# Mutating a minibinder against a Rubrobacter MIP18-like protein

The starting design was a helical, 94-residue minibinder directed at a MIP18 family-like domain-containing protein from Rubrobacter. All structures and binding outcomes here were computed, not measured.

Target sequence: MPGAEEVRDALREVLDPEYPISLVDLGLIRGVEVDGGVARIKLTYTCMGCPAMDMIQDDIRERLLRMEGIEEVDIEVVWDSWSRRDITPLGRKKLREVGVV

Starting binder: PPSPSVREAYEFLIEVMRELMERARNMSEEEYFRQFREIFIMAFNALAGFSEEELEELMELAKGDPRFVWMIRSILKYLRRKRRAEEEEEEEEN

Folding the sequences together gives this model.
Amino acid sequence: MPGAEEVRDALREVLDPEYPISLVDLGLIRGVEVDGGVARIKLTYTCMGCPAMDMIQDDIRERLLRMEGIEEVDIEVVWDSWSRRDITPLGRKKLREVGVV
Amino acid sequence: PPSPSVREAYEFLIEVMRELMERARNMSEEEYFRQFREIFIMAFNALAGFSEEELEELMELAKGDPRFVWMIRSILKYLRRKRRAEEEEEEEEN
Repeated sequence: MPGAEEVRDALREVLDPEYPISLVDLGLIRGVEVDGGVARIKLTYTCMGCPAMDMIQDDIRERLLRMEGIEEVDIEVVWDSWSRRDITPLGRKKLREVGVV
Repeated sequence: PPSPSVREAYEFLIEVMRELMERARNMSEEEYFRQFREIFIMAFNALAGFSEEELEELMELAKGDPRFVWMIRSILKYLRRKRRAEEEEEEEEN
């Protein structure tokens, strides 16, 4: 049975639709819990009323439902403050490599 | 040759990105990130009506810039997924 750490590591493979950089490295994943085959993800809301949020949620579900032992994905969008300081050192390195920053 | 609408979309995106890159020298990193997001949303809304073939033509025109290639690829993936879902819904109704 995958735990929260394995689920979070799987989310490092889910890339943002704007940049080829994981949701984890952009600081968008605010919480991960696993309970009885249900992965519960807290995702910060970065774009109101835009298709990027649908893309992100679809990609999360697609990736996690491939994990053996994960039968359901519950995504809660949270209104946490997000800032550039939430981007990991690896995320910053990749942003520079792509030419964003 | 690319359709006129594909070529117009490409020229529009190139110009908008060029203007952002020129101003980026005087912008905070956070402000740049925000404005890039707005370009993505604008591009998505402008391109959502394009066929998959037109989006592939646009991606070929943009292949020298990984930011555009990734952006267009993301939009194409989303449109394919939504089309598949619509086909499944129509089959269920029939």

Binder helices 2 and 4 formed the interface. On helix 2, Phe33, Phe36 and Phe40 lay along the target's Pro17–Tyr19 loop, Arg37 paired with target Glu18, and Glu29 with target Arg84 and Arg92. On helix 4, Trp70 and Ser74 hydrogen-bonded to that loop's backbone, while Lys77 and Arg81 faced an acidic target helix.

## Pro4Arg and Trp70His

For the Pro4Arg, Trp70His variant, predicted affinity improved, making it the incumbent. His70 kept hydrogen bonds to the target backbone at Asp16 and Tyr19, though not Pro17, and binder Lys77 gained a salt bridge to target Glu62. Position 4 made no steady contact before or after, so the smaller ring seemed the likelier cause, although neither mutation was tested alone.

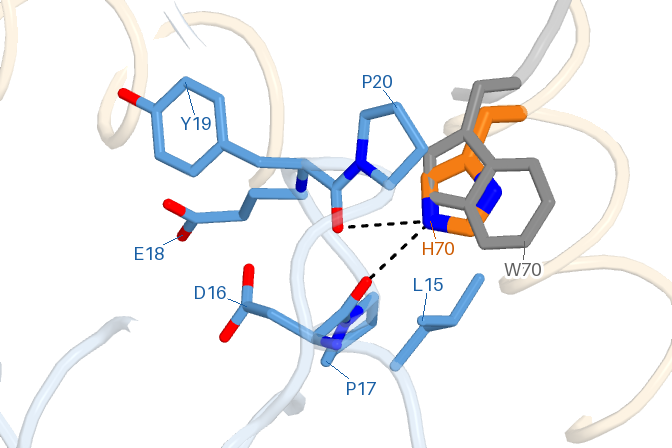
Trp70His beside target Leu15–Pro20, with the old side chain gray, the new one orange and target residues blue. In every panel, a dashed line is a polar contact in that particular model; the text goes by what most predictions agree on, which may be fewer bonds.

## Phe40Met, Arg67Leu and Lys77Arg

With Phe40Met, Arg67Leu and Lys77Arg included, the binder was expected to track the incumbent closely, and they were not kept. Met40 exchanged target Pro17, Ala52 and Met55 for Tyr19, and Arg77 lost target Glu62. Leu67 settled against target Val98 and Val100, perhaps offsetting those losses.

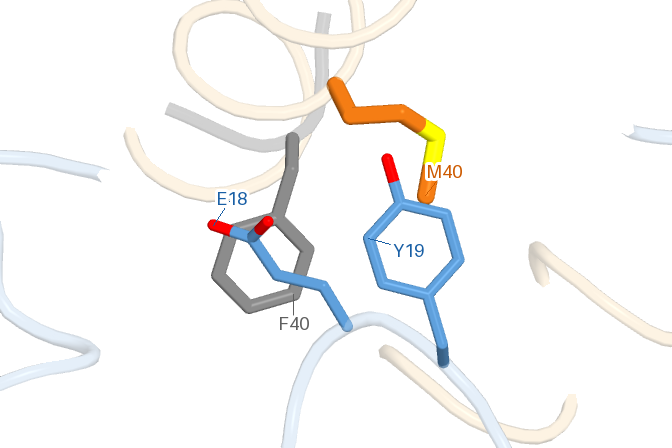
Phe40Met near target Glu18 and Tyr19, with the old binder superimposed on the new pose.

## Glu29Leu, Phe36Ile and Lys77Arg

When it came to Glu29Leu, Phe36Ile and Lys77Arg, modelled binding got worse. Leu29 reached target Ile87 but, being uncharged, gave up the salt bridges to Arg84 and Arg92. Ile36 lost target Glu18, and Arg77 again missed target Glu62. Reduced charge pairing plausibly contributed.

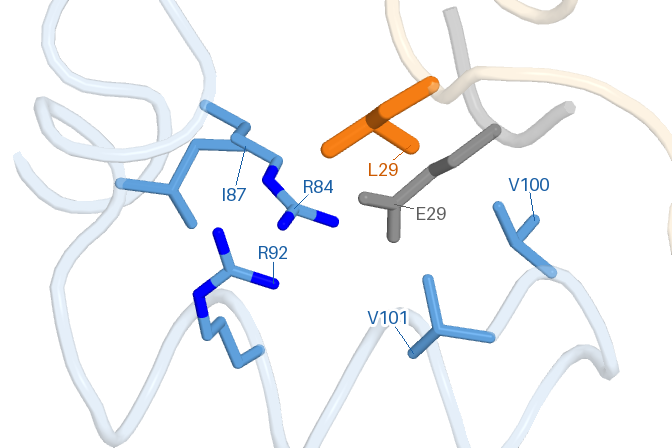
Glu29Leu among target Arg84, Ile87 and Arg92.

## Arg37Lys and His70Tyr

The Arg37Lys, His70Tyr variant was predicted to bind far more loosely than the incumbent. Lys37 hydrogen-bonded to target Tyr45 instead of Thr46 and lost the Glu18 salt bridge, suggesting that charge alone could not replace arginine's broad guanidinium group. Tyr70 lost the hydrogen bond to the target's Tyr19 backbone.

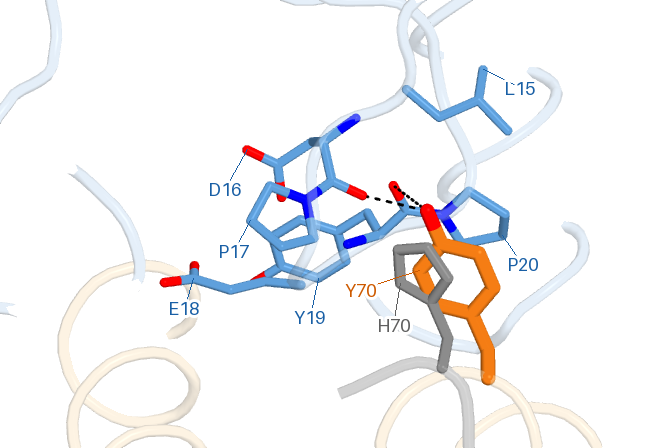
His70Tyr against target Leu15–Pro20.

## Glu29Asp, Phe33Gln and Phe36Leu

For Glu29Asp, Phe33Gln and Phe36Leu, computed affinity declined sharply. The shorter Asp29 paired with target Arg84 but no longer Arg92, and Leu36 lost target Glu18. Gln33 left target Ile87, Leu95 and Val101, a hydrophobic patch probably ill suited to a polar amide.

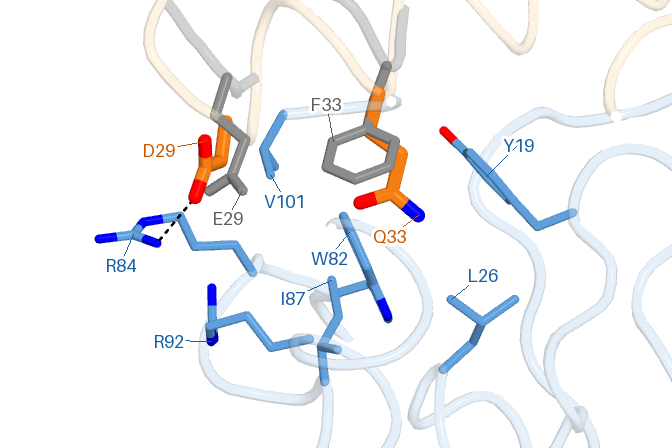
Phe33Gln and Glu29Asp near target Tyr19, Trp82, Arg84 and Arg92.

## Met21Gln, His70Tyr and Lys77Arg

Carrying Met21Gln, His70Tyr and Lys77Arg, the binder was expected to underperform the incumbent. Gln21, on helix 1, gave up only a glancing contact with target Gly99. Tyr70 again lost target Leu15 and the Tyr19 backbone bond, and Arg77 lost target Glu62. Tyrosine's distant hydroxyl may have been a poor substitute for histidine's ring nitrogens.

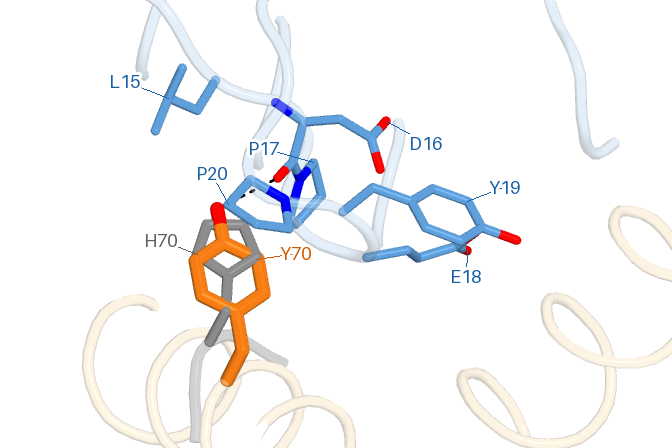
His70Tyr with target Leu15, Asp16 and Tyr19.

## Glu29Tyr, Phe33Tyr and Phe40Ala

With Glu29Tyr, Phe33Tyr and Phe40Ala, predicted binding got much worse. No reliable pose emerged, leaving the new contacts unknown. Possible causes included removing the acid facing target Arg84 and Arg92, and the ring covering target Pro17, Ala52 and Met55.

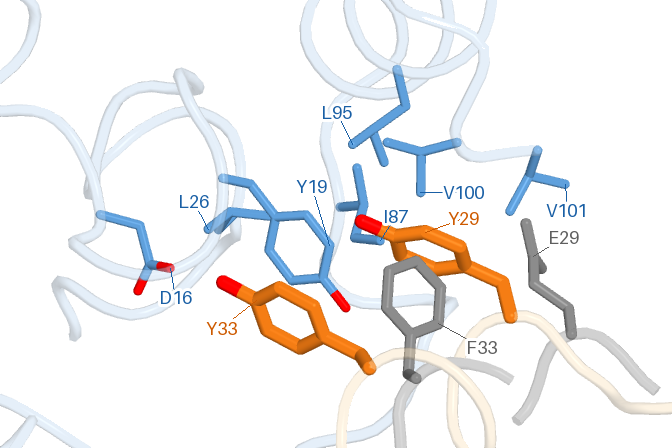
Glu29Tyr and Phe33Tyr, overlaid on the earlier pose, near target Tyr19, Ile87 and Leu95.

## Met21Phe, Arg37Gly and Ser74Glu

The prediction for Met21Phe, Arg37Gly and Ser74Glu was a far looser binder. It could not be placed confidently on the target. Glycine removed the side chain that had engaged target Glu18 and Thr46 and may have destabilized helix 2, while glutamate could not donate serine's hydrogen bond to target Pro17.

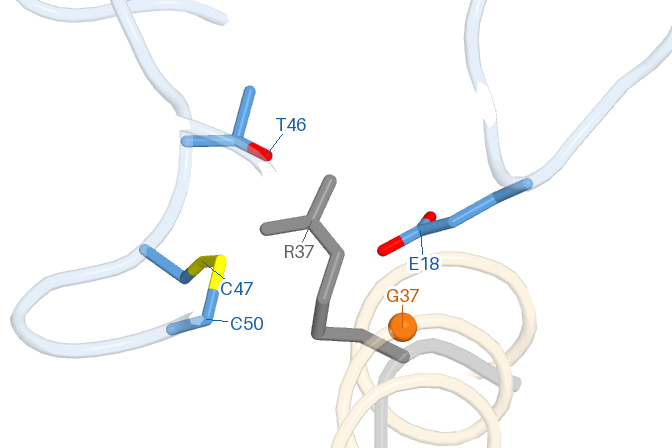
Arg37Gly, overlaid on the earlier pose, near target Glu18, Thr46 and Cys47.

## Arg37Tyr and Arg81Lys

For the Arg37Tyr, Arg81Lys variant, modelled affinity fell steeply. Tyr37 touched target Glu18, Cys47 and Cys50 and made a backbone hydrogen bond with Glu18, but the salt bridge was gone. Lys81 kept target Glu62 while losing Asp58 and Asp59, perhaps because an amine spans clustered acids less well.

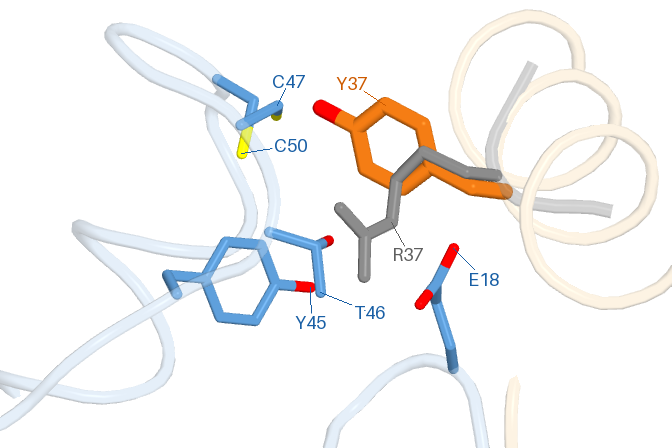
Arg37Tyr beside target Glu18, Cys47 and Cys50.

## Arg37Tyr and Ser74Ala

With Arg37Tyr and Ser74Ala present, the binder was expected to fall far short of the incumbent. Tyr37 merely rested against target Glu18, and Ala74, lacking a hydroxyl, touched target Pro17 without hydrogen-bonding. Packing alone seemed insufficient along this loop.

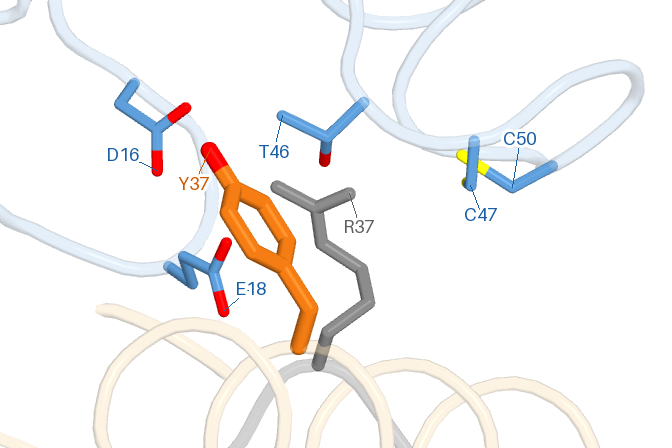
Arg37Tyr near target Asp16, Glu18 and Thr46.

## Phe36Asn, Ile41Thr and Glu53Lys

When it came to Phe36Asn, Ile41Thr and Glu53Lys, predicted binding got better, and all were carried forward. Asn36 only grazed target Glu18 and Tyr19, Thr41 shifted from target Cys50 to Pro51, and position 53, on helix 3, remained without steady contact. Binder Phe33 gained target Trp82 and Val100, and binder Glu30 met target Ser83. Smaller side chains may have let helix 2 settle differently, but no single mutation could be credited.

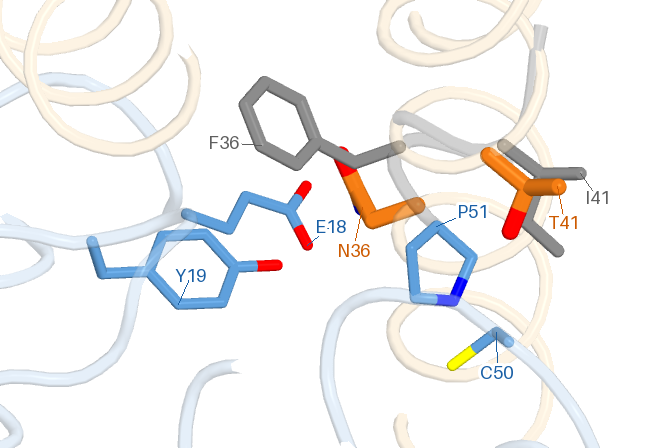
Phe36Asn and Ile41Thr with target Glu18, Tyr19, Cys50 and Pro51.

## Glu29Asn, Tyr32Val and Ile75Ser

Glu29Asn, Tyr32Val and Ile75Ser gave a binder computed to be far looser than the new incumbent. Neutral Asn29 lost the salt bridges to target Arg84 and Arg92, and Val32 lost tyrosine's packing and backbone hydrogen bond at target Val100. Position 75 still only brushed target Met55. Binder Phe33 also left target Ile87, Leu95 and Val100, suggesting that this end of helix 2 had slipped.

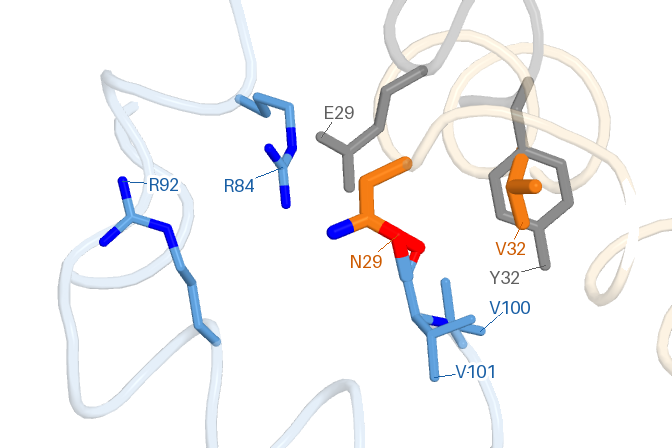
Glu29Asn and Tyr32Val near target Arg84, Arg92 and Val100.

## Arg37Gln, Phe40Arg and His70Met

For Arg37Gln, Phe40Arg and His70Met, predicted affinity dropped greatly, and the pose was too uncertain to interpret. The mutations removed the charge by then paired with target Asp16 and Glu18, put a charge at a largely hydrophobic site, and removed histidine's hydrogen-bonding ring. Any of these could have mattered.

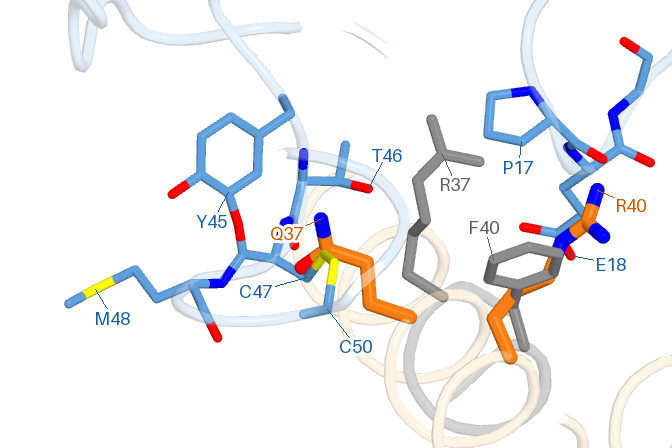
Arg37Gln and Phe40Arg, overlaid on the earlier pose, near target Pro17, Glu18 and Cys47.

## Pro2Ser, Glu30Asp and Tyr78Phe

With Pro2Ser, Glu30Asp and Tyr78Phe included, the binder was expected to outbind the incumbent, and replaced it. Asp30 traded packing against target Trp82 and Ser83 for packing and a backbone hydrogen bond at Arg84, which binder Phe33 now touched too. Phe78 kept target Asp54 and Met55, and loop position 2 stayed off the interface. The new hydrogen bond was a plausible contributor, though its effect was not isolated.

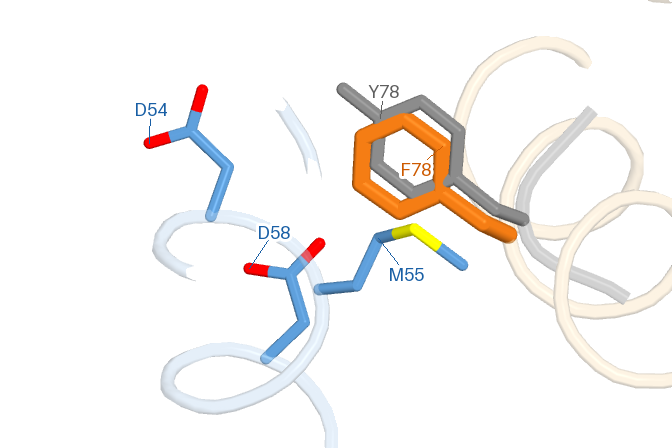
Tyr78Phe beside target Asp54, Met55 and Asp58.

## Glu29Trp, Lys77Met and Arg81Lys

As for Glu29Trp, Lys77Met and Arg81Lys, modelled binding got far worse, with no dependable pose to explain it. Neutralizing binder positions 29 and 77 presumably cost salt bridges at both ends of the interface.

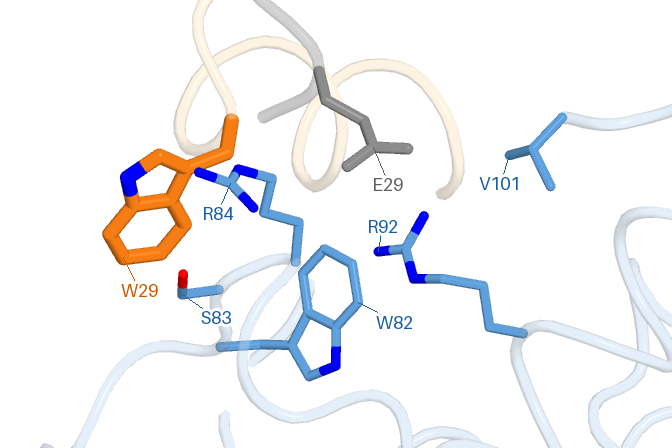
Glu29Trp, overlaid on the earlier pose, near target Trp82, Arg84 and Arg92.

## Phe40Tyr, Phe44Leu and Arg81Tyr

The computed outcome for Phe40Tyr, Phe44Leu and Arg81Tyr was a much looser binder. Tyr40 lost target Ala52 and Met55, and Leu44 also lost target Met55. Tyr81 hydrogen-bonded to target Asp58 and the Asp54 backbone, which apparently did not make up for the lost packing and arginine's salt bridges.

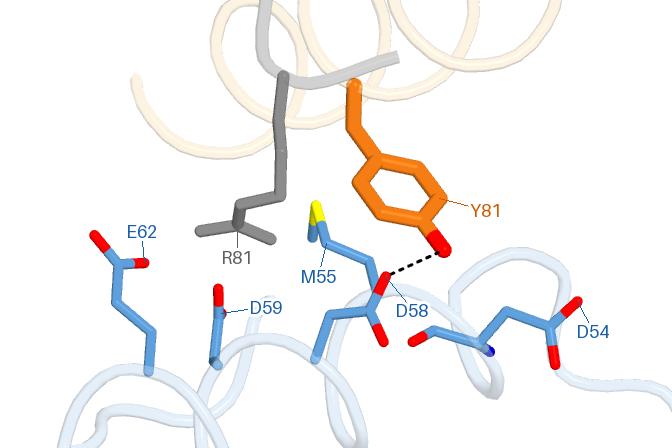
Arg81Tyr among target Asp54, Asp58, Asp59 and Glu62.

## The final design

The best design combined Pro2Ser, Pro4Arg, Glu30Asp, Phe36Asn, Ile41Thr, Glu53Lys, Trp70His and Tyr78Phe. It was predicted to bind far better than the start, with a confidently modelled interface.

Final binder: PSSRSVREAYEFLIEVMRELMERARNMSEDEYFRQNREIFTMAFNALAGFSEKELEELMELAKGDPRFVHMIRSILKFLRRKRRAEEEEEEEEN

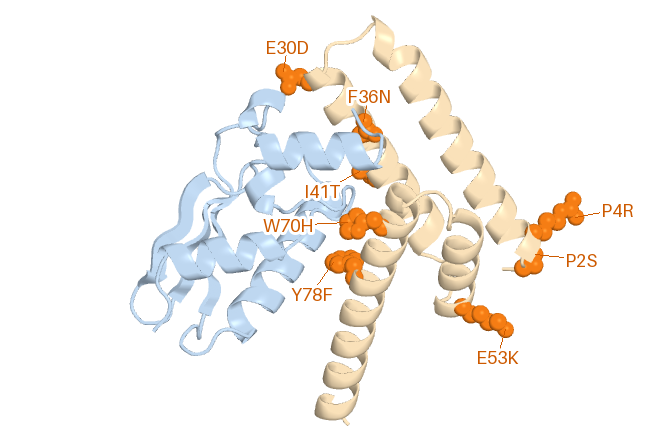
The final complex, with the target pale blue, the binder pale orange and mutated side chains as orange spheres.

## What this target wants

Because mutations came in groups, preferences at single positions remained inferences. Around the target's Leu15–Pro20 loop, the predictions favored precise polar partners from the binder: Arg37 for the acids, and His70 and Ser74 for the backbone. They also favored complementary charge at each end, with binder Glu29 facing target Arg84 and Arg92, and binder Lys77 and Arg81 facing the target's Asp58, Asp59 and Glu62 cluster.

The favored packing was aromatic: binder Tyr32 on target Val100, binder Phe33 on target Ile87, Leu95 and Val101, and binder Phe40, Phe44 and Phe78 around target Met55. Smaller polar residues were accepted at binder positions 30, 36 and 41. The predictions argued against variants that replaced the binder's Glu29, Arg37, Ser74 or Arg81, even with the like-charged substitutes tried, or that put tyrosine at position 70 or more polar side chains at 33 or 40.